# A minibinder against a Salmonella integrase

Our target is a site-specific integrase from Salmonella enterica, possibly just one domain of it: MALSDTKLRTLAPRNRPWQLADHDGLVIEVLPTGRKIWRFRYRFDNKSQQITLGEYPAFSLAEARLWREKCRSLVAHGINPAQKKQEEKLKQKDPTARQNIRQTLALHLLIICMVHKSELIEATWSEVNFNSLEWRIPGERMKMDNLLPLSKQALAMFEELKFLAGDSPYVFPSRHGYRRPISKTTLNCAVRTLDLNVRDFVIHDFRRTASTLLHEQGYNSDWIEKYLAHKIGGVHGVYNRAEYLNRRREMLQFWADFVDAQIEEGRKVVIGKFGKAYEAK

Our starting design is a 71-residue minibinder: MNIPNLDGFSPQQQRDITAFYKLLFSLGKLHQRTYNSVKRMAEESVAAAEDSAELEEIHRRFDRLERALFN

Predicted complex (target, then binder):
């Protein structure tokens, strides 16, 4: 039975919370206190879930029905309304915390993806494919040659950055809102907040070192060089793009794991009971 | 910080690899600071959550980010 304003005004509280349905998942819940709360019940990823709009009459029946339609559209597009609600709450929080997270993830992504600073800073969500697990960096010549497979770590970082970005088209939106990306100066300042022992290290110089380390692990130096150059139209006369992509994916996954292992080695020293090995340094 | 044996590398490569390991060590410290910030934000979100669906999303996001930063 559809709700009406007359019915809503007359709903009486009971000893326990109780609900009355409108249509298509919209319900009003009456609390023992007499408060009347709009909720939307839905299924997502084979689970029954519920989210809250707010109280009647502050939100009218008409407003609740519009909200329901927005939530239904999100579900139809594969978006969990609960995730969207959390994204909107995040917009009201201190942007400094979000920016600190972005800076840390930007530096980590630079290292594990081995991309140029400008390629990462200017990245947009249209370039990241969460279904194929690939990042297509714009290029002047051929877009297929700029296809970067995502390691598990890179994927997790892009997913978090997506949440932090909200409605922005940029992976790294500026503090001034969603209209432009962060600056190179911002990323350089993040590097400077690291230990002083690395202050002279230029971010792009690590790519040469990464190439050296990958080569020592037995990766083909020609494949490494072509990946870093982002210019491979036909890799040494091999046009099997599936094999090329698989080799890149394997190398980048190894590299991400290698980087994490080195970070974890430092964490193991720091996490040790007294850190005596760490403190002796 | 445990830098491996570098005897097979040129002097320039040894300096570059050493600096890279120092960078990774410093990134580990930065991750700890970021983790503390993310954890605080997650705790605030839990306190403000109105629904079990929201709590599930908060925990899923925190767990994913923790894995990305530390594993």
């Amino acid at each position: 039975m559809a709700l009406s304003d007359t019915k809503l005004r007359t709903l009486a509280p009971r000893n326990r919370p109780w609900q009355l349905a409108d249509h298509d998942g919209l319900v009003i819940e009456v609390l023992p206190t007499g408060r009347k709360i709009w909720r939307f019940r839905y299924r997502f990823d084979n689970k029954s879930q519920q989210i809250t709009l707010g109280e009647y009459p502050a939100f009218s029946l008409a407003e609740a029905r519009l909200w329901r339609e927005k939530c239904r559209s999100l579900v139809a597009h594969g978006i969990n309304p609960a995730q969207k609600k959390q994204e909107e709450k995040l917009k009201q929080k201190d942007p400094t915390a979000r920016q600190n997270i972005r800076q840390t993830l930007a530096l980590h992504l630079l290292i594990i993806c081995m991309v140029h600073k400008s390629e990462l800073i200017e990245a947009t969500w249209s370039e990241v494919n969460f279904n194929s697990l690939e990042w297509r960096i714009p290029g002047e010549r051929m877009k297929m040659d700029n296809l970067l497979p995502l390691s598990k770590q890179a994927l997790a970082m892009f997913e978090e950055l997506k949440f932090l970005a909200g409605d922005s088209p940029y992976v790294f939106p500026s503090r001034h809102g969603y209209r432009r990306p962060i600056s190179k100066t911002t990323l350089n300042c993040a590097v400077r907040t690291l230990d002083l022992n690395v202050r002279d290290f230029v971010i792009h110089d690590f790519r040469r070192t990464a190439s050296t380390l990958l080569h020592e692990q037995g990766y083909n130096s020609d494949w490494i060089e072509k990946y870093l150059a982002h210019k491979i139209g036909g890799v040494h006369g091999v046009y099997n793009r599936a094999e090329y992509l698989n080799r890149r994916r394997e190398m980048l996954q190894f590299w991400a794991d290698f980087v994490d292992a080195q970070i974890e080695e430092g964490r193991k020293v720091v996490i040790g009971k007294f850190g005596k090995a760490y403190e002796a340094k | 910080m445990n830098i491996p044996n570098l005897d097979g590398f040129s002097p320039q490569q040894q300096r570059d690899i050493t600096a890279f390991y120092k960078l990774l060590f410093s990134l580990g410290k930065l991750h700890q600071r970021t983790y503390n910030s993310v954890k605080r934000m997650a705790e605030e979100s839990v306190a403000a959550a109105e629904d079990s669906a929201e709590l599930e999303e908060i925990h899923r996001r925190f767990d994913r980010l923790e894995r990305a930063l530390f594993n």

Every structure and every verdict on binding here comes from computation rather than experiment.

At the outset, the binder's first helix lays F20, L24 and L27 along a hydrophobic surface that includes the target's L107, I111, L213, W255, V259 and I263. Its connecting loop and second helix make more polar contacts, reaching the target's K85, K89 and E160. Each variant is built on the best design so far, which we'll call the parent.

## Along the two helices

We begin with A48→N, at the end of the first helix, where alanine makes a backbone hydrogen bond to the target's K89. In silico, affinity is on par with the parent's. Asparagine keeps that bond, which presumably cares little about the side chain.

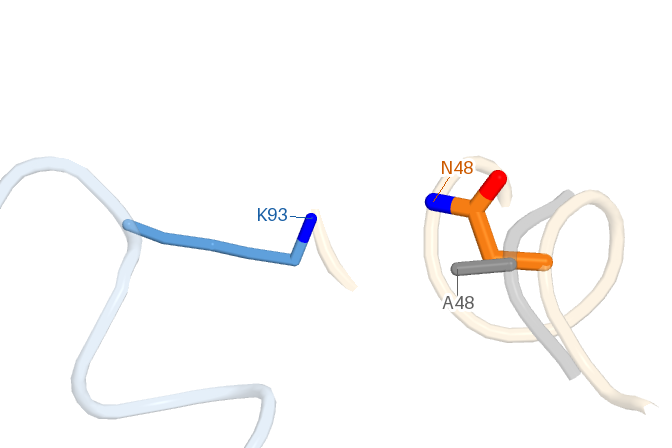
A48→N near the target's K93, with the old side chain gray, the new one orange and target residues blue, as in all the close-ups. Throughout, dashed lines are the polar contacts of just the one model drawn; the discussion ignores those that don't recur across predictions.

Next is T34→R. This first-helix threonine touches the target's I101 and hydrogen-bonds to its T104. We'd expect binding to match the parent's. Arginine gives up the hydrogen bond but reaches the target's L105 and E160. The binder's R61 loses its own salt bridge to E160, so we may simply have traded partners.

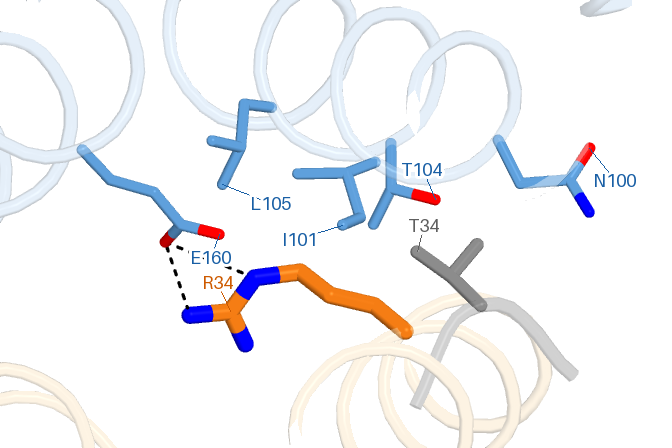
T34→R with the target's N100, I101, T104, L105 and E160.

L65→P replaces a second-helix leucine resting against the target's E160. If we make this replacement, binding is likely to be comparable. Proline has no lasting contact and usually strains a helix, but new contacts elsewhere may compensate.

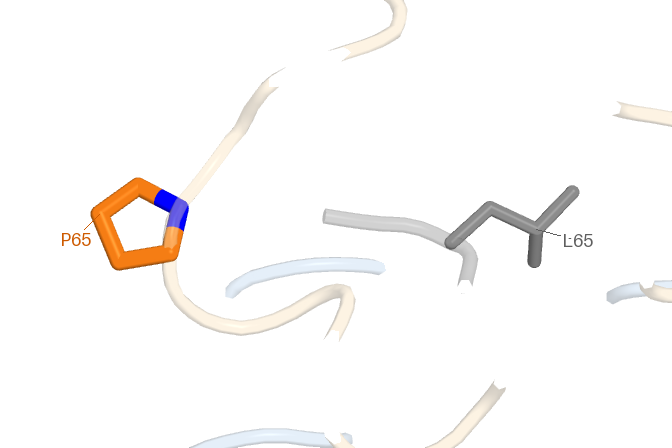
L65→P, with the old binder overlaid on the new pose and no target residue near enough to draw.

Now take G28→L + D51→Y. The first-helix glycine grazes the target's I263, while the loop aspartate bonds to its T52 and K85. What this variant does to predicted binding is essentially nothing. The pose shifts, leucine meets the target's I263, G266 and R267, and tyrosine finds no regular partner. A gain could be masking a loss.

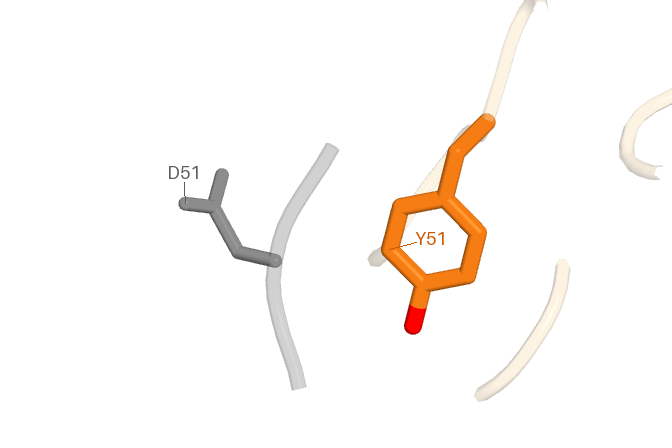
D51→Y, with the old binder overlaid on the new pose and no target residue near enough to draw.

## The first helix and the N-terminal loop

S26→E replaces a serine lying against the target's L194. So here's the deal: the variant is predicted to bind better, and it becomes the parent. Glutamate touches the target's L196, perhaps through the nonpolar stem of its longer side chain. The binder's Y21 also picks up the target's F258, and its K29 picks up G266, so the benefit may come from how the whole helix settles.

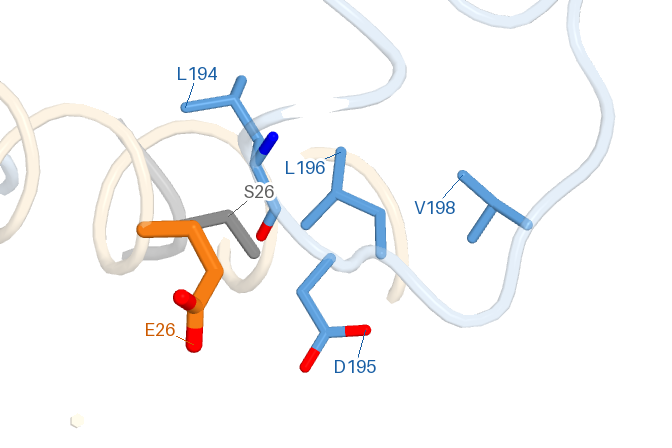
S26→E with the target's L194, D195, L196 and V198.

R33→H alters an arginine that leans on the target's V270. In silico, affinity stays level with the parent's. Histidine keeps that contact, so a full positive charge seems unnecessary. The binder's E26 lets go of the target's L196 at no evident cost, so that contact alone is unlikely to explain the earlier gain.

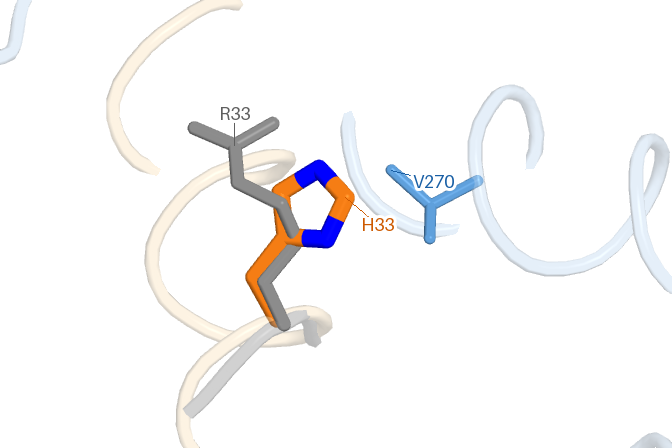
R33→H beside the target's V270.

S45→A removes a hydroxyl that hydrogen-bonds to the target's K93. We'd expect about the same binding as the parent's. Alanine only brushes the target's Q86, but the binder's E44 now lies against K93, possibly making up the difference.

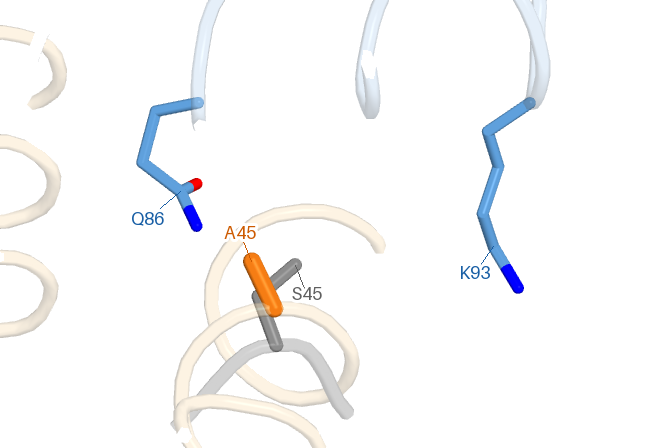
S45→A with the target's Q86 and K93.

N5→P sits in the N-terminal loop, where asparagine has no lasting contact. With this replacement, binding is likely to be comparable. Proline also stays clear of the target, which probably explains the indifference.

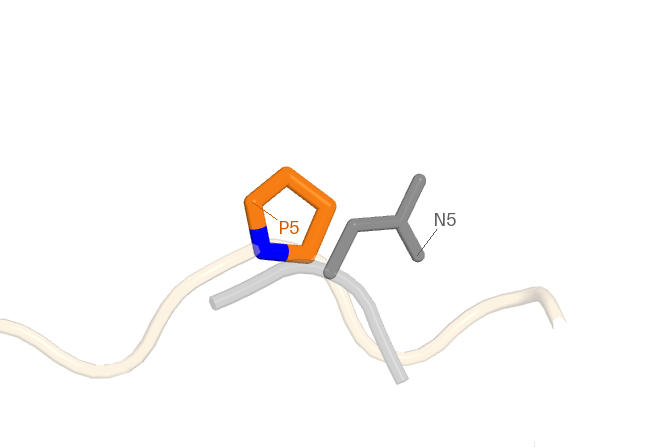
N5→P, with no target residue near enough to draw.

## Around the connecting loop

In R33→H + E54→N, the arginine again starts on the target's V270. The second-helix glutamate forms salt bridges with the target's K85 and K89 and a hydrogen bond with its Q86. What this pair does to predicted binding is reduce it. Histidine keeps V270, but uncharged asparagine holds nothing, and the binder's E50 loses the target's K85 too. Since R33→H alone is neutral, the loss of this charged network is the likely cost in this particular combination.

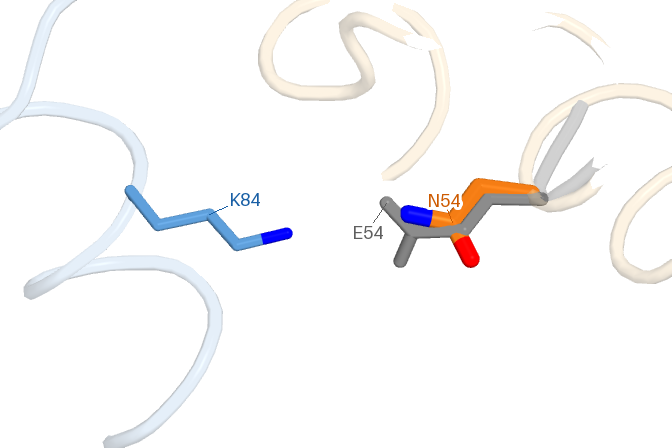
E54→N near the target's K84, with the old binder overlaid on the new pose.

Next comes Y21→Q + E50→Y. The first-helix tyrosine lies against the target's L213, F258 and Q262, and the loop glutamate touches its T52 and pairs with its K85. Here the story is weaker predicted binding. Glutamine makes no lasting contact, while the new tyrosine finds the target's W67. We lose both aromatic packing and a salt bridge, and can't separate their effects.

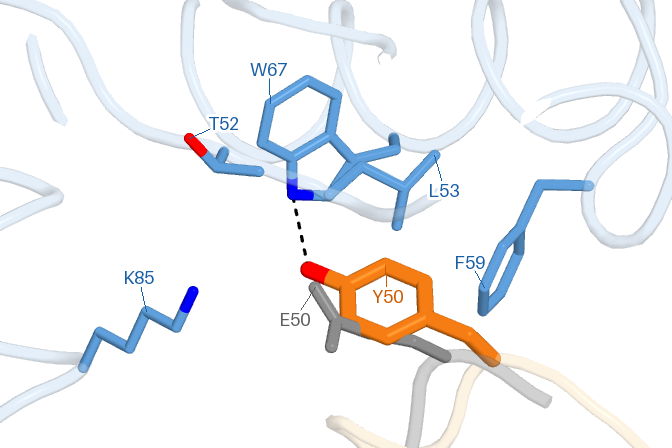
E50→Y with the target's T52, L53, F59, W67 and K85.

E50→K reverses the charge on that same partner of the target's T52 and K85. In silico, affinity is on par with the parent's. Lysine keeps T52, while positions 50 and 51 of the binder both lose their bridges to K85. Those bridges look dispensable, which hints that losing Y21 mattered in the previous variant.

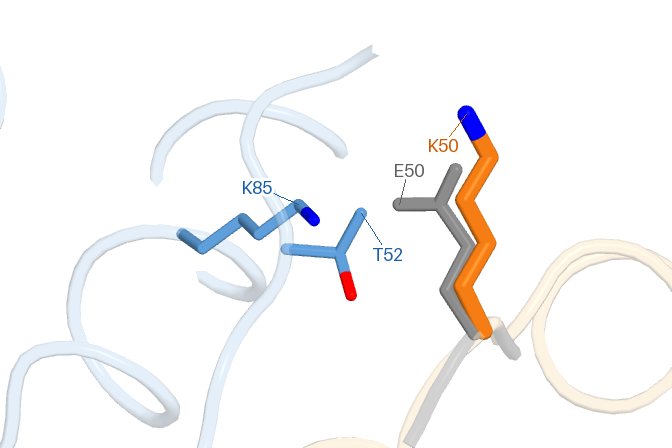
E50→K with the target's T52 and K85.

## The helical faces

G28→M puts a side chain where glycine skims the target's I263, G266 and R267. We'd expect weaker binding than the parent's. Methionine touches I263, but the binder's F25 loses the target's E265 and V269, suggesting that the helix is nudged out of place. Leucine was tolerated here, though with a second replacement and a shifted pose, so bulk isn't ruled out altogether.

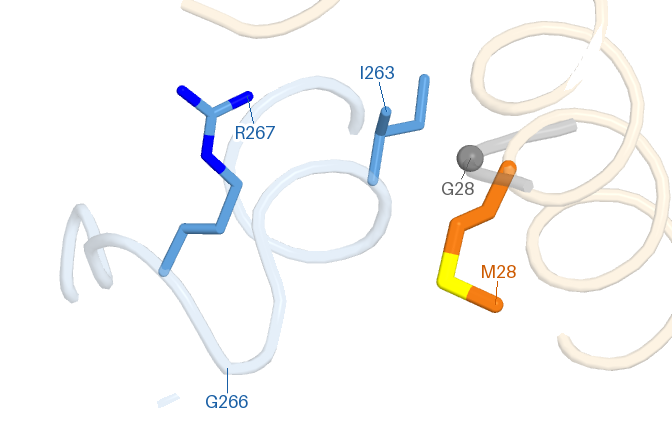
G28→M with the target's I263, G266 and R267.

R33→H + H59→F combines the arginine on the target's V270 with a second-helix histidine that has no regular partner. If both are replaced, binding is likely to be comparable. Position 33 keeps V270, and phenylalanine stays off the target, so its ring seems to add nothing to the interface.

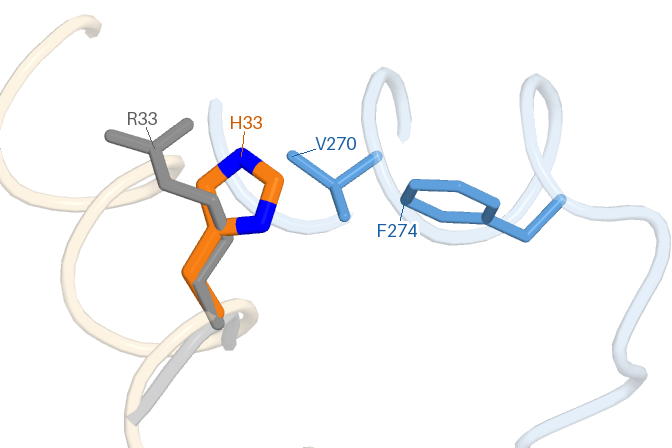
R33→H with the target's V270 and F274.

L23→I reshapes a first-helix leucine touching the target's I111, L196 and V202. The predicted effect on binding is essentially nil. Isoleucine meets the target's L196, V198 and F206, so this greasy patch appears to accept either shape.

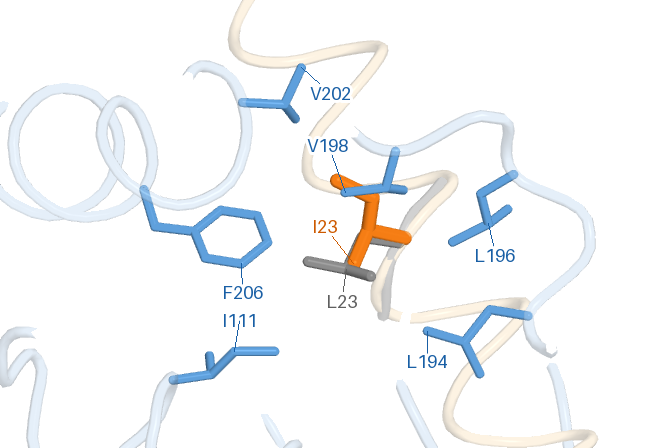
L23→I with the target's I111, L194, L196, V198, V202 and F206.

In I17→K + F70→L, the first-helix isoleucine rests on the target's T209 and L213, and the C-terminal phenylalanine on its R267. The upshot is about the same predicted binding. Lysine trades the packing for a salt bridge to the target's E216, perhaps an even exchange, while leucine keeps R267.

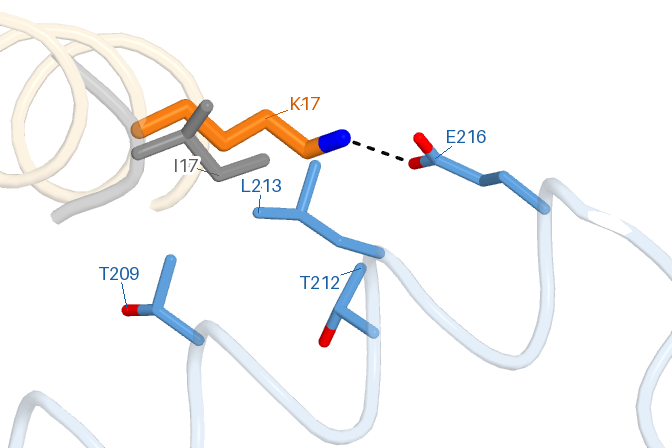
I17→K with the target's T209, T212, L213 and E216.

E54→N + E66→L changes the second helix. E54 engages the target's K85, Q86 and K89, while E66 only grazes its K281. In silico, affinity improves over the parent's, and we carry both replacements forward. Yet asparagine merely brushes the target's D94, and leucine its R267. The pose shifts, bringing the binder's H31 to the target's R267, T34 to N100 and V38 to A97. Since E54→N appeared in a weaker variant before, the gain may depend on this repositioning, though neither replacement was tried alone.

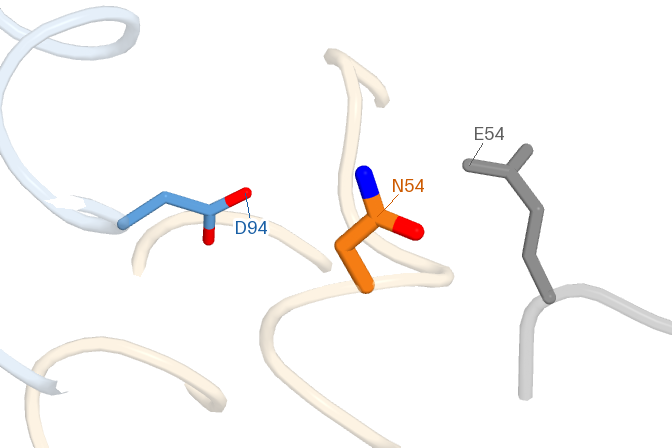
E54→N near the target's D94, with the old binder overlaid on the new pose.

## What this target wants

The best design carries S26→E + E54→N + E66→L. Its modelled interface is confident, and it is predicted to bind far better than the start: MNIPNLDGFSPQQQRDITAFYKLLFELGKLHQRTYNSVKRMAEESVAAAEDSANLEEIHRRFDRLLRALFN

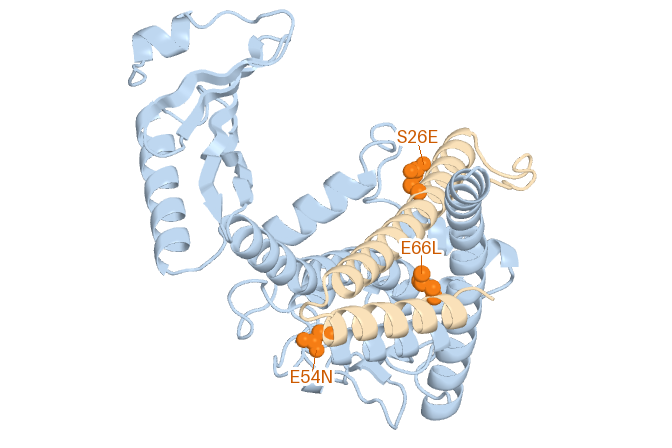
The final complex, with the target pale blue, the binder pale orange and side chains that differ from the start as orange spheres.

The predictions favor a hydrophobic first-helix face. The binder's F20, L23, L24 and L27 cover the target's L107, I111, F206, L213, W255 and V259, while its aromatic Y21 lies on the target's F258 and Q262. Polar H31 and T34 hydrogen-bond to the target's H108 and T104, and glutamate is preferred to serine at binder position 26.

In the favored pose, the second helix sets nonpolar I58, F62, L65 and L69 against the target's I101, L105, M157 and F163, with R61 pairing with the target's E160. This comes with N54 and L66 together, and without the original salt bridges to the target's K85 and K89. Binder positions 5, 33, 45 and 48 look permissive.

The predictions argue against methionine at binder position 28, against Y21→Q + E50→Y, and against giving up E54 while the second helix still relies on its original pose.